The starting design is a 65-residue minibinder that lays two helices across the strands of CyaY, an iron-sulfur cluster assembly protein from Burkholderia cenocepacia.

Target sequence: MSDTEYLARAEAVLAAVERTVDVANDGDHDIDLERNGSVLTLTFENGSKIIVNLQPPMKEVWIAAKAGGFHYRFIDGEWRDTRTGTEFFSALTDYATQQAGLPITFSA

Starting design: SMSKEEEQELKIKKYEKKFKELIDKINYLQKLVDESEDPEEKKRIDKQIDEGIDNFLKFSKKAPQ

Backbone model:
Amino acid sequence: MSDTEYLARAEAVLAAVERTVDVANDGDHDIDLERNGSVLTLTFENGSKIIVNLQPPMKEVWIAAKAGGFHYRFIDGEWRDTRTGTEFFSALTDYATQQAGLPITFSA
Amino acid sequence: SMSKEEEQELKIKKYEKKFKELIDKINYLQKLVDESEDPEEKKRIDKQIDEGIDNFLKFSKKAPQ
Repeated sequence: MSDTEYLARAEAVLAAVERTVDVANDGDHDIDLERNGSVLTLTFENGSKIIVNLQPPMKEVWIAAKAGGFHYRFIDGEWRDTRTGTEFFSALTDYATQQAGLPITFSA
Repeated sequence: SMSKEEEQELKIKKYEKKFKELIDKINYLQKLVDESEDPEEKKRIDKQIDEGIDNFLKFSKKAPQ
């Protein structure tokens, strides 16, 4: 995958996360969203955070959450955890639901 | 002597190593929480996980984008 293709696909991940949070906040959620370049920070009502950031040298997207730190690569049309194969948006759904205390579903 | 490109690659590798160390600490603390049977110890480690995430965030803002 080229650097240009990586950046386009990885930026789409950040945009999708932002879109889901914006929609959730129109409903019952109150999630603070802050973007700093390639770093996206979600802050939940309990003060906990999830960080999603781009790692261009490795062509990865990373999550830092209370559940742990995780690395994703674009494999066969999806962002997959490099250790477990778990799909990125499914995993983020699980981590964010736990930290929010209220269901939120992420998708591409 | 090193070229500009080689100096940049070393800097990127140093940043990658630090990112890995910060993530490894979060994962280690989560393992300690999972293994603990003491609710008060779990709360203390949980706060350390929050600090670890904050450290990751601070470093990510300083690193090359």

On the binder's first helix, F19 and I23 rest against target W62. On the second, I53, F56 and L57 gather around target I51, and S60 meets target V39. Binder D46 and D50 form salt bridges with target K66, as does binder D54 with target K49. All structures and binding effects described here are computed, not measured. Substitutions always refer to the binder.

## Candidate 1: D50W+D54G

What happens when D50W+D54G removes two acids from the second helix? The candidate is far inferior to the start by the score. The aspartates pair with target K66 and K49, whereas the variant cannot be placed reliably. Lost charge pairing, tryptophan's bulk and glycine's tendency to loosen helices could each contribute.

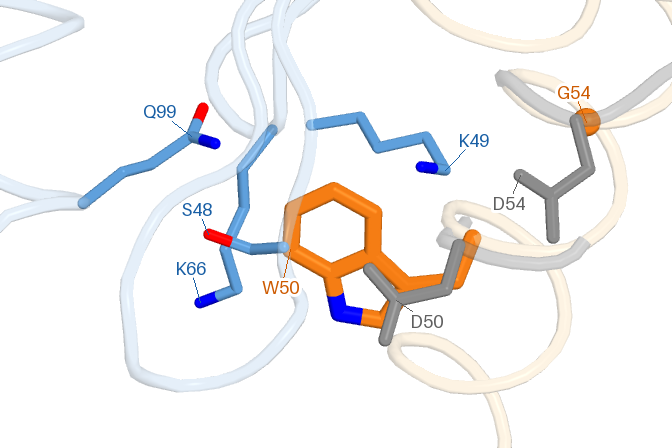
D50W+D54G near target K49 and K66, with old side chains gray, new ones orange and target residues blue. Each close-up shows one of several predicted models, with close polar atoms joined by dashes; the description keeps to bonds found in a majority of the models.

## Candidate 2: I23F+S60E

How does I23F+S60E, enlarging a residue on each helix, fare? It is predicted to diminish binding greatly, so the start stays. Binder F23 extends beyond isoleucine's partners, target W62 and G69, to neighbours including F70 and H71. Binder E60 stays against target V39 and adds a hydrogen bond to N36. Contacts elsewhere rearrange, suggesting that the extra bulk disturbs the overall fit.

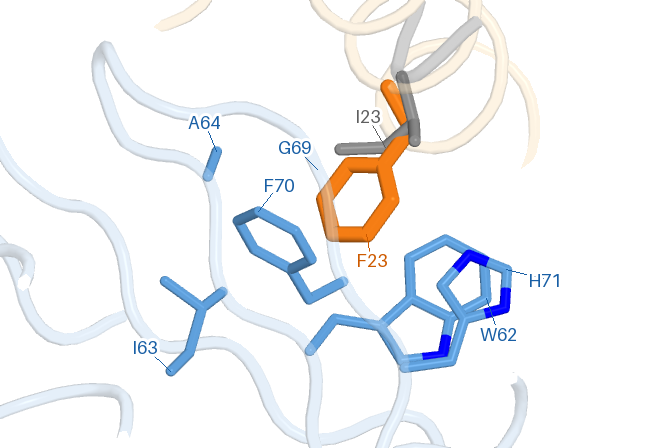
I23F beside target W62, G69, F70 and H71.

## Candidate 3: Q65N

What does Q65N do at the binder's tail? By the score, it is inferior to the start. Glutamine hydrogen-bonds to target S38, including its backbone, while asparagine only grazes that residue. Being one carbon shorter, it probably lacks the reach.

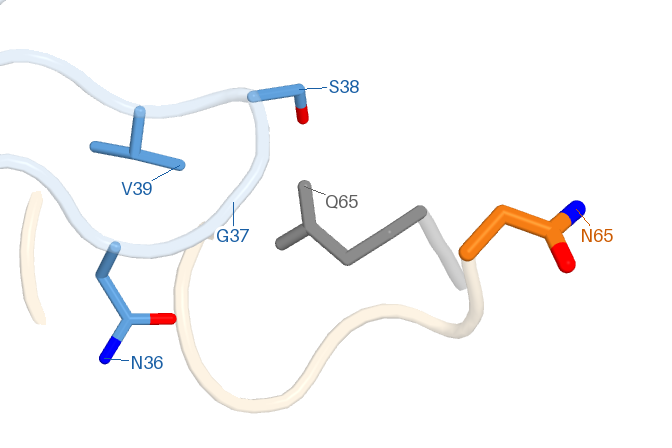
Q65N near target S38 and V39.

## Candidate 4: S60A

Does removing a hydroxyl with S60A matter? It is predicted to boost binding slightly, and this becomes the best design so far. Both side chains touch target V39, so the contacts show no difference. Alanine may better suit that nonpolar neighbour, and it also favors helices.

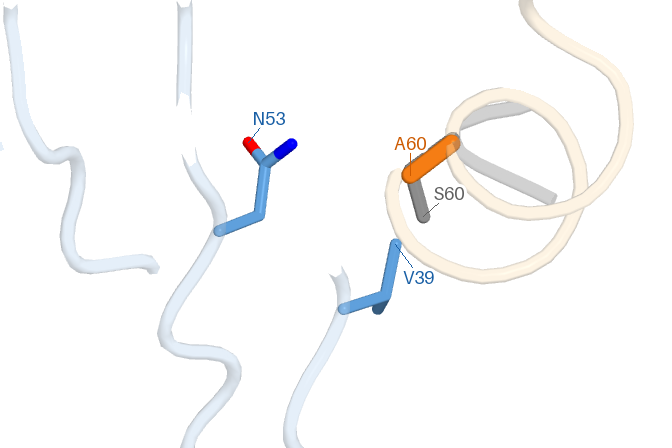
S60A with target V39 and N53.

## Candidate 5: A60I

What about a larger nonpolar side chain, A60I? The score rates it far inferior to the best design so far. Binder I60 still meets target V39 and gains a backbone hydrogen bond to N36, but binder I12 and I49 leave target P57 and K66. The branched side chain seems to shift the whole binder.

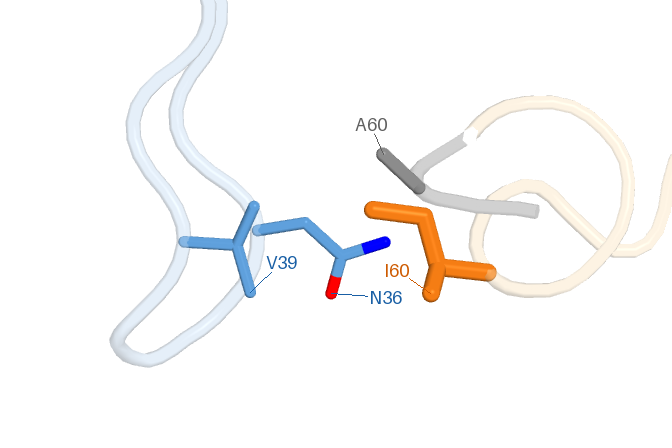
A60I near target N36 and V39, with the old binder laid onto the new pose.

## Candidate 6: Q30D+D50N

How does moving a negative charge between helices with Q30D+D50N turn out? Predicted binding diminishes sharply. Beforehand, binder Q30 hydrogen-bonds to the backbone of target K66, and binder D50 pairs with that lysine's charge. The variant has no dependable modelled position, so losing the salt bridge is only a possible cause.

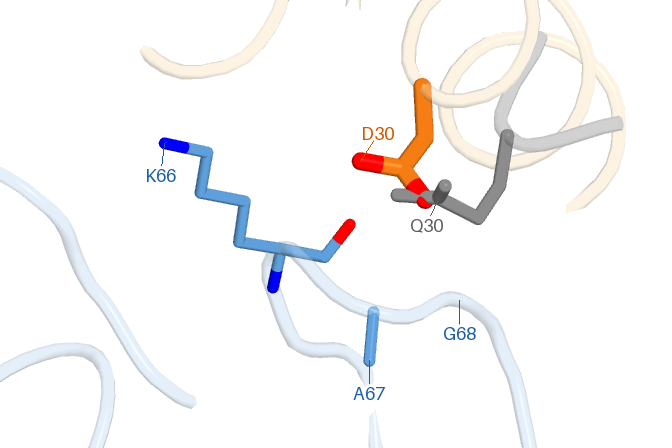
Q30D beside target K66, A67 and G68.

## Candidate 7: I23S

What follows when I23S puts a small polar residue on the first helix? Predicted binding is essentially unchanged, and the S60A design stays ahead. Isoleucine lies against target W62, G69 and H71, while serine hydrogen-bonds to H71. That bond may offset the lost packing.

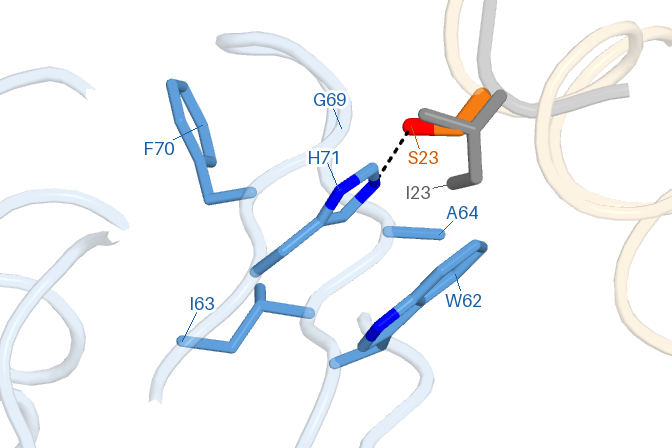
I23S among target W62, G69 and H71.

## Candidate 8: Q30D+A60W

Where does Q30D+A60W rank? It is far inferior by the score. Binder D30 loses glutamine's hydrogen bond and scarcely reaches target K66 and A67. Binder W60 keeps target V39 and bonds to the backbone of N36, but binder I12 and F19 change partners. This resembles the shift with A60I, although either substitution could be costly.

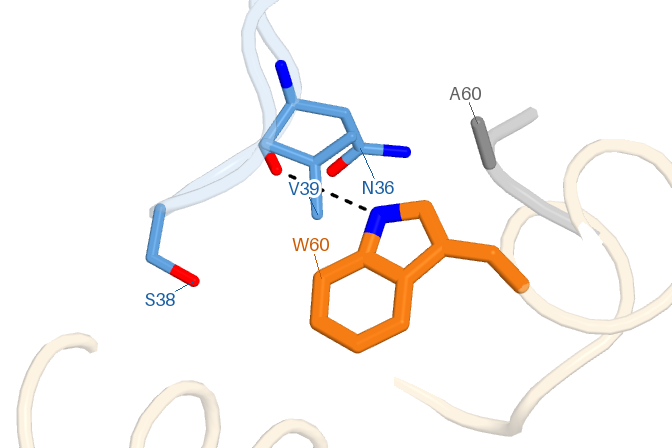
A60W near target N36, S38 and V39, with the old binder superimposed on the new pose.

## Candidate 9: A60E

What does A60E do alone? It is predicted to diminish binding severely. Alanine sits against target V39, while the glutamate variant yields no trustworthy placement. A long, charged side chain probably fits this nonpolar spot poorly, which could also account for candidate 2.

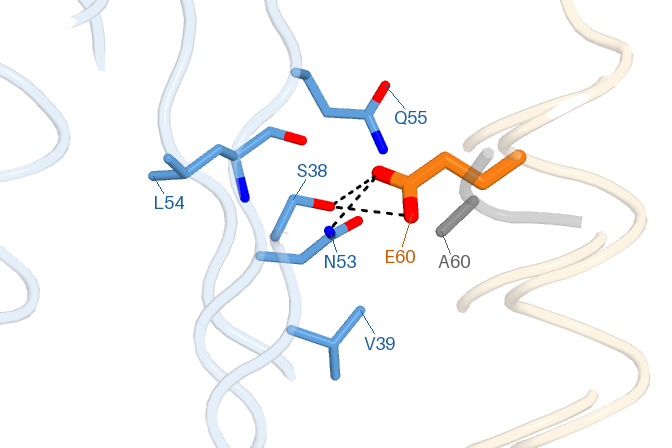
A60E near target V39, N53 and Q55, with the old binder laid onto the new pose.

## Candidate 10: F19L+Q30Y

How does F19L+Q30Y, removing one aromatic ring and adding another, compare? The pair is far inferior by the score to the best design so far. In that design, binder F19 touches target Q55 and W62, and binder Q30 holds the target loop at K66 and A67. The new arrangement is too uncertain for contacts to explain the drop.

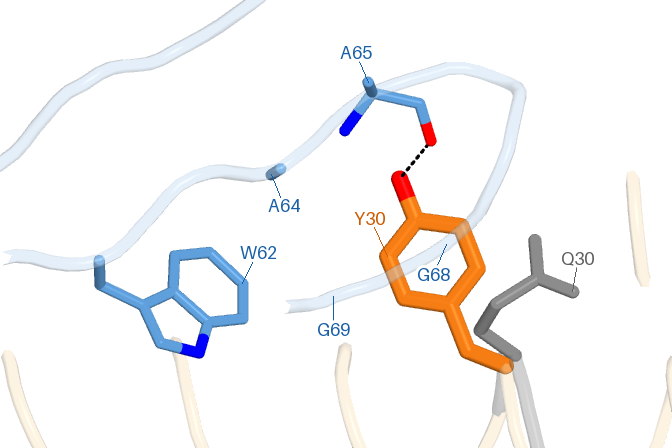
Q30Y with target W62, A64, A65, G68 and G69, the old binder overlaid on the new pose.

## Candidate 11: I23S+Q30K

What comes of pairing serine with lysine in I23S+Q30K? This is predicted to boost binding, and both substitutions join S60A in the best design so far. Binder S23 touches target W62 and hydrogen-bonds to H71. Binder K30 stays on target A67 but lacks glutamine's bond to the K66 backbone. Since I23S alone is neutral, lysine probably supplies the gain, by itself or together with serine. The contacts do not show how.

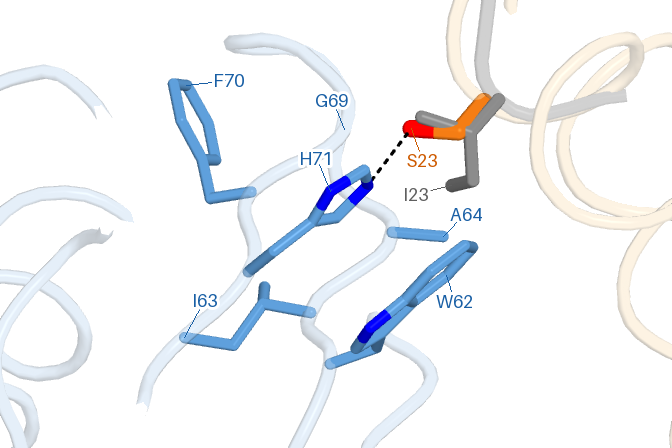
I23S next to target W62 and H71.

## Candidate 12: F56Y+L57K

How does F56Y+L57K, making the second helix more polar, perform? It is slightly inferior by the score and is not kept. Binder Y56 retains phenylalanine's packing and adds a hydrogen bond to target N53. Binder K57 keeps target I51, reaches T41 and forms a salt bridge with E34. However, binder K61 loses its own bridge to target E34, so the new pairing may merely replace an old one.

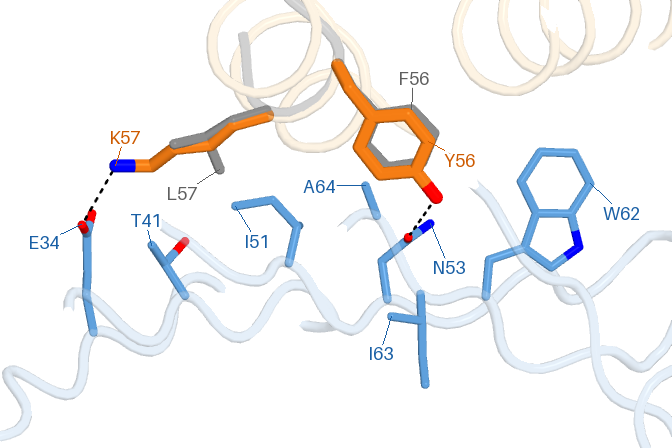
F56Y+L57K with target E34, T41, I51, N53 and W62.

## Candidate 13: E16L+K61L

What if E16L+K61L swaps two charges for leucines? The score is about level, and neither is carried forward. Binder L16 touches target P57 as well as M58, while binder L61 trades the salt bridge with target E34 for contact with N36 and V39. Gains and losses may cancel.

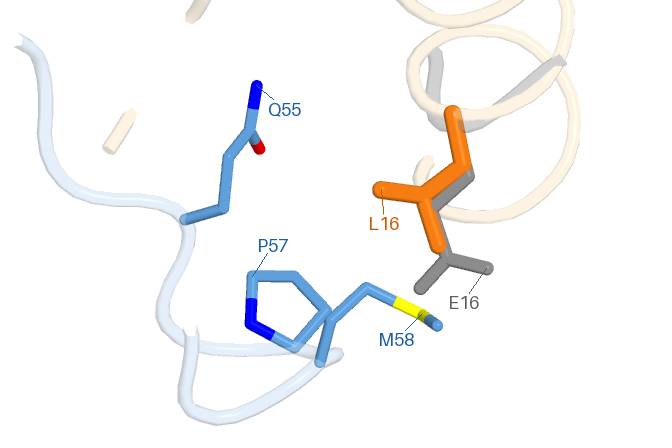
E16L beside target Q55, P57 and M58.

## Candidate 14: D46W+A60L

What is the effect of D46W+A60L on the second helix? Binding is predicted to diminish steeply. Binder W46 leans on target K66 without aspartate's salt bridge, and binder L60 reaches beyond target V39 to N53. Meanwhile, binder F56 comes off target I51. Crowding at binder position 60 is again plausible, though the lost charge may also matter.

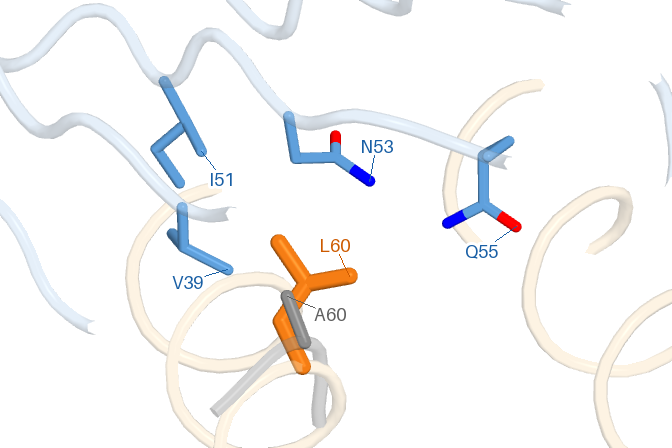
A60L among target V39, I51, N53 and Q55.

## Candidate 15: F19M+F56Y

What happens when F19M+F56Y replaces two phenylalanines? The result is slightly superior by the score and becomes the best design so far. Binder M19 keeps target W62 but lets go of Q55. Binder Y56 preserves the ring's contacts with target I51, N53, W62 and A64, and hydrogen-bonds to N53. That bond also appears in candidate 12, so it does not ensure a gain, and neither substitution can take sole credit.

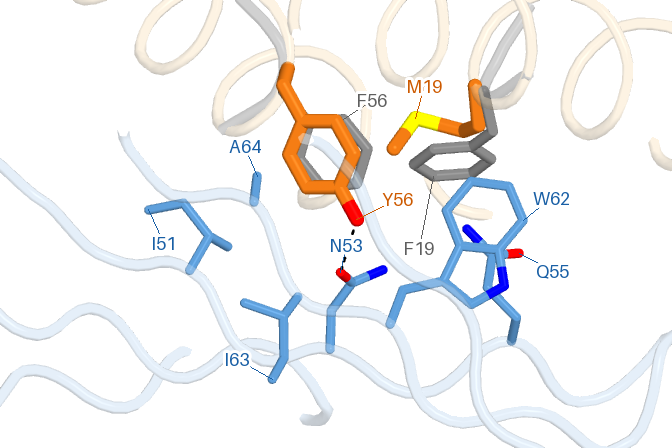
F19M+F56Y with target I51, N53, Q55 and W62.

## Candidate 16: I26T+N27L

Does reversing the polarity of two neighbours with I26T+N27L matter? Predicted binding hardly moves, and the pair is set aside. Binder T26 touches target G68 as isoleucine does. Binder L27 gives up asparagine's hydrogen bond to the backbone of target G69 and gains contact with F70, perhaps an even exchange.

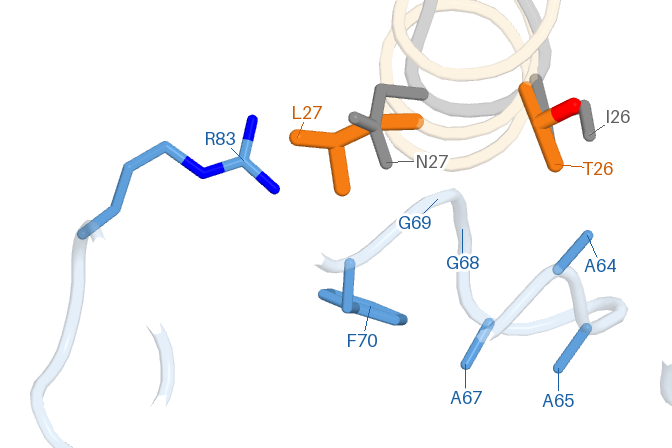
I26T+N27L near target G68, G69 and F70.

## Candidate 17: K30R

How does K30R, exchanging one positive residue for another, compare? It roughly ties by the score, so lysine stays. Arginine keeps the contact with target A67 and restores a hydrogen bond to the K66 backbone. Glutamine makes that bond too, suggesting that positive charge matters more here than the bond.

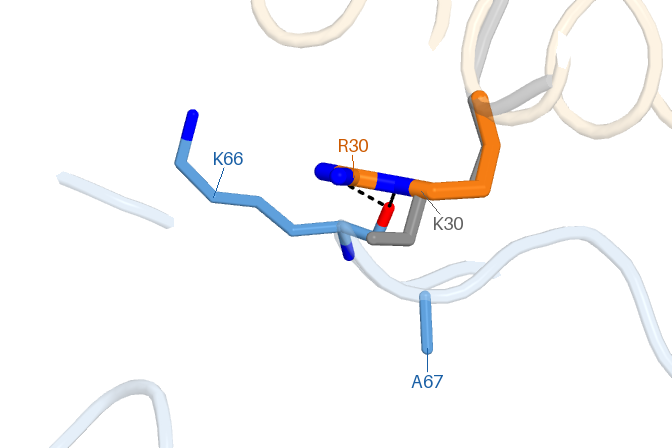
K30R beside target K66 and A67.

## The final design

The overall best is candidate 15, which carries F19M+I23S+Q30K+F56Y+S60A. It is far superior to the start by the score, and its interface is predicted with confidence.

Final sequence: SMSKEEEQELKIKKYEKKMKELSDKINYLKKLVDESEDPEEKKRIDKQIDEGIDNYLKFAKKAPQ

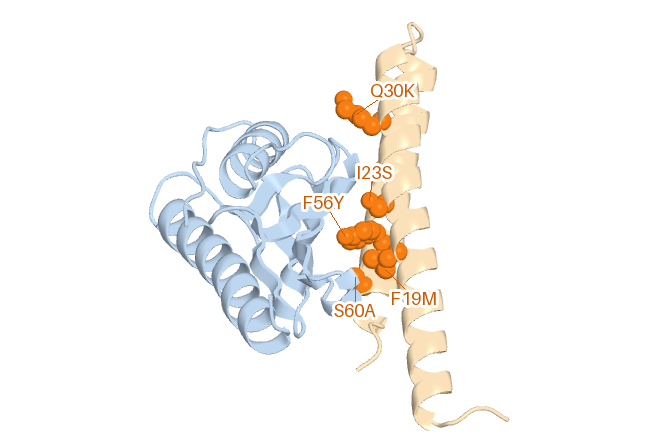
The final complex, with the target pale blue, the binder pale orange and side chains that differ from the start as orange spheres.

## What this target wants

The predictions favor a largely nonpolar centre over target I51 and W62, built from binder I53, L57, an aromatic ring at 56, and methionine or phenylalanine at 19. The clearest preference is for a very small residue at binder position 60, facing target V39, with alanine the best of those tried.

Around that centre, the favored binders have serine or isoleucine at 23, lysine or arginine at 30, and glutamine at 65. They also keep aspartates at 46, 50 and 54 opposite target K66 and K49, although none of these acids is tested alone. Binder positions 16, 26, 27 and 61 appear more tolerant.

The predictions argue against shortening binder Q65, stripping the acids that face the target's lysines and, above all, putting a bulky or acidic side chain at binder position 60, even when it adds local contacts.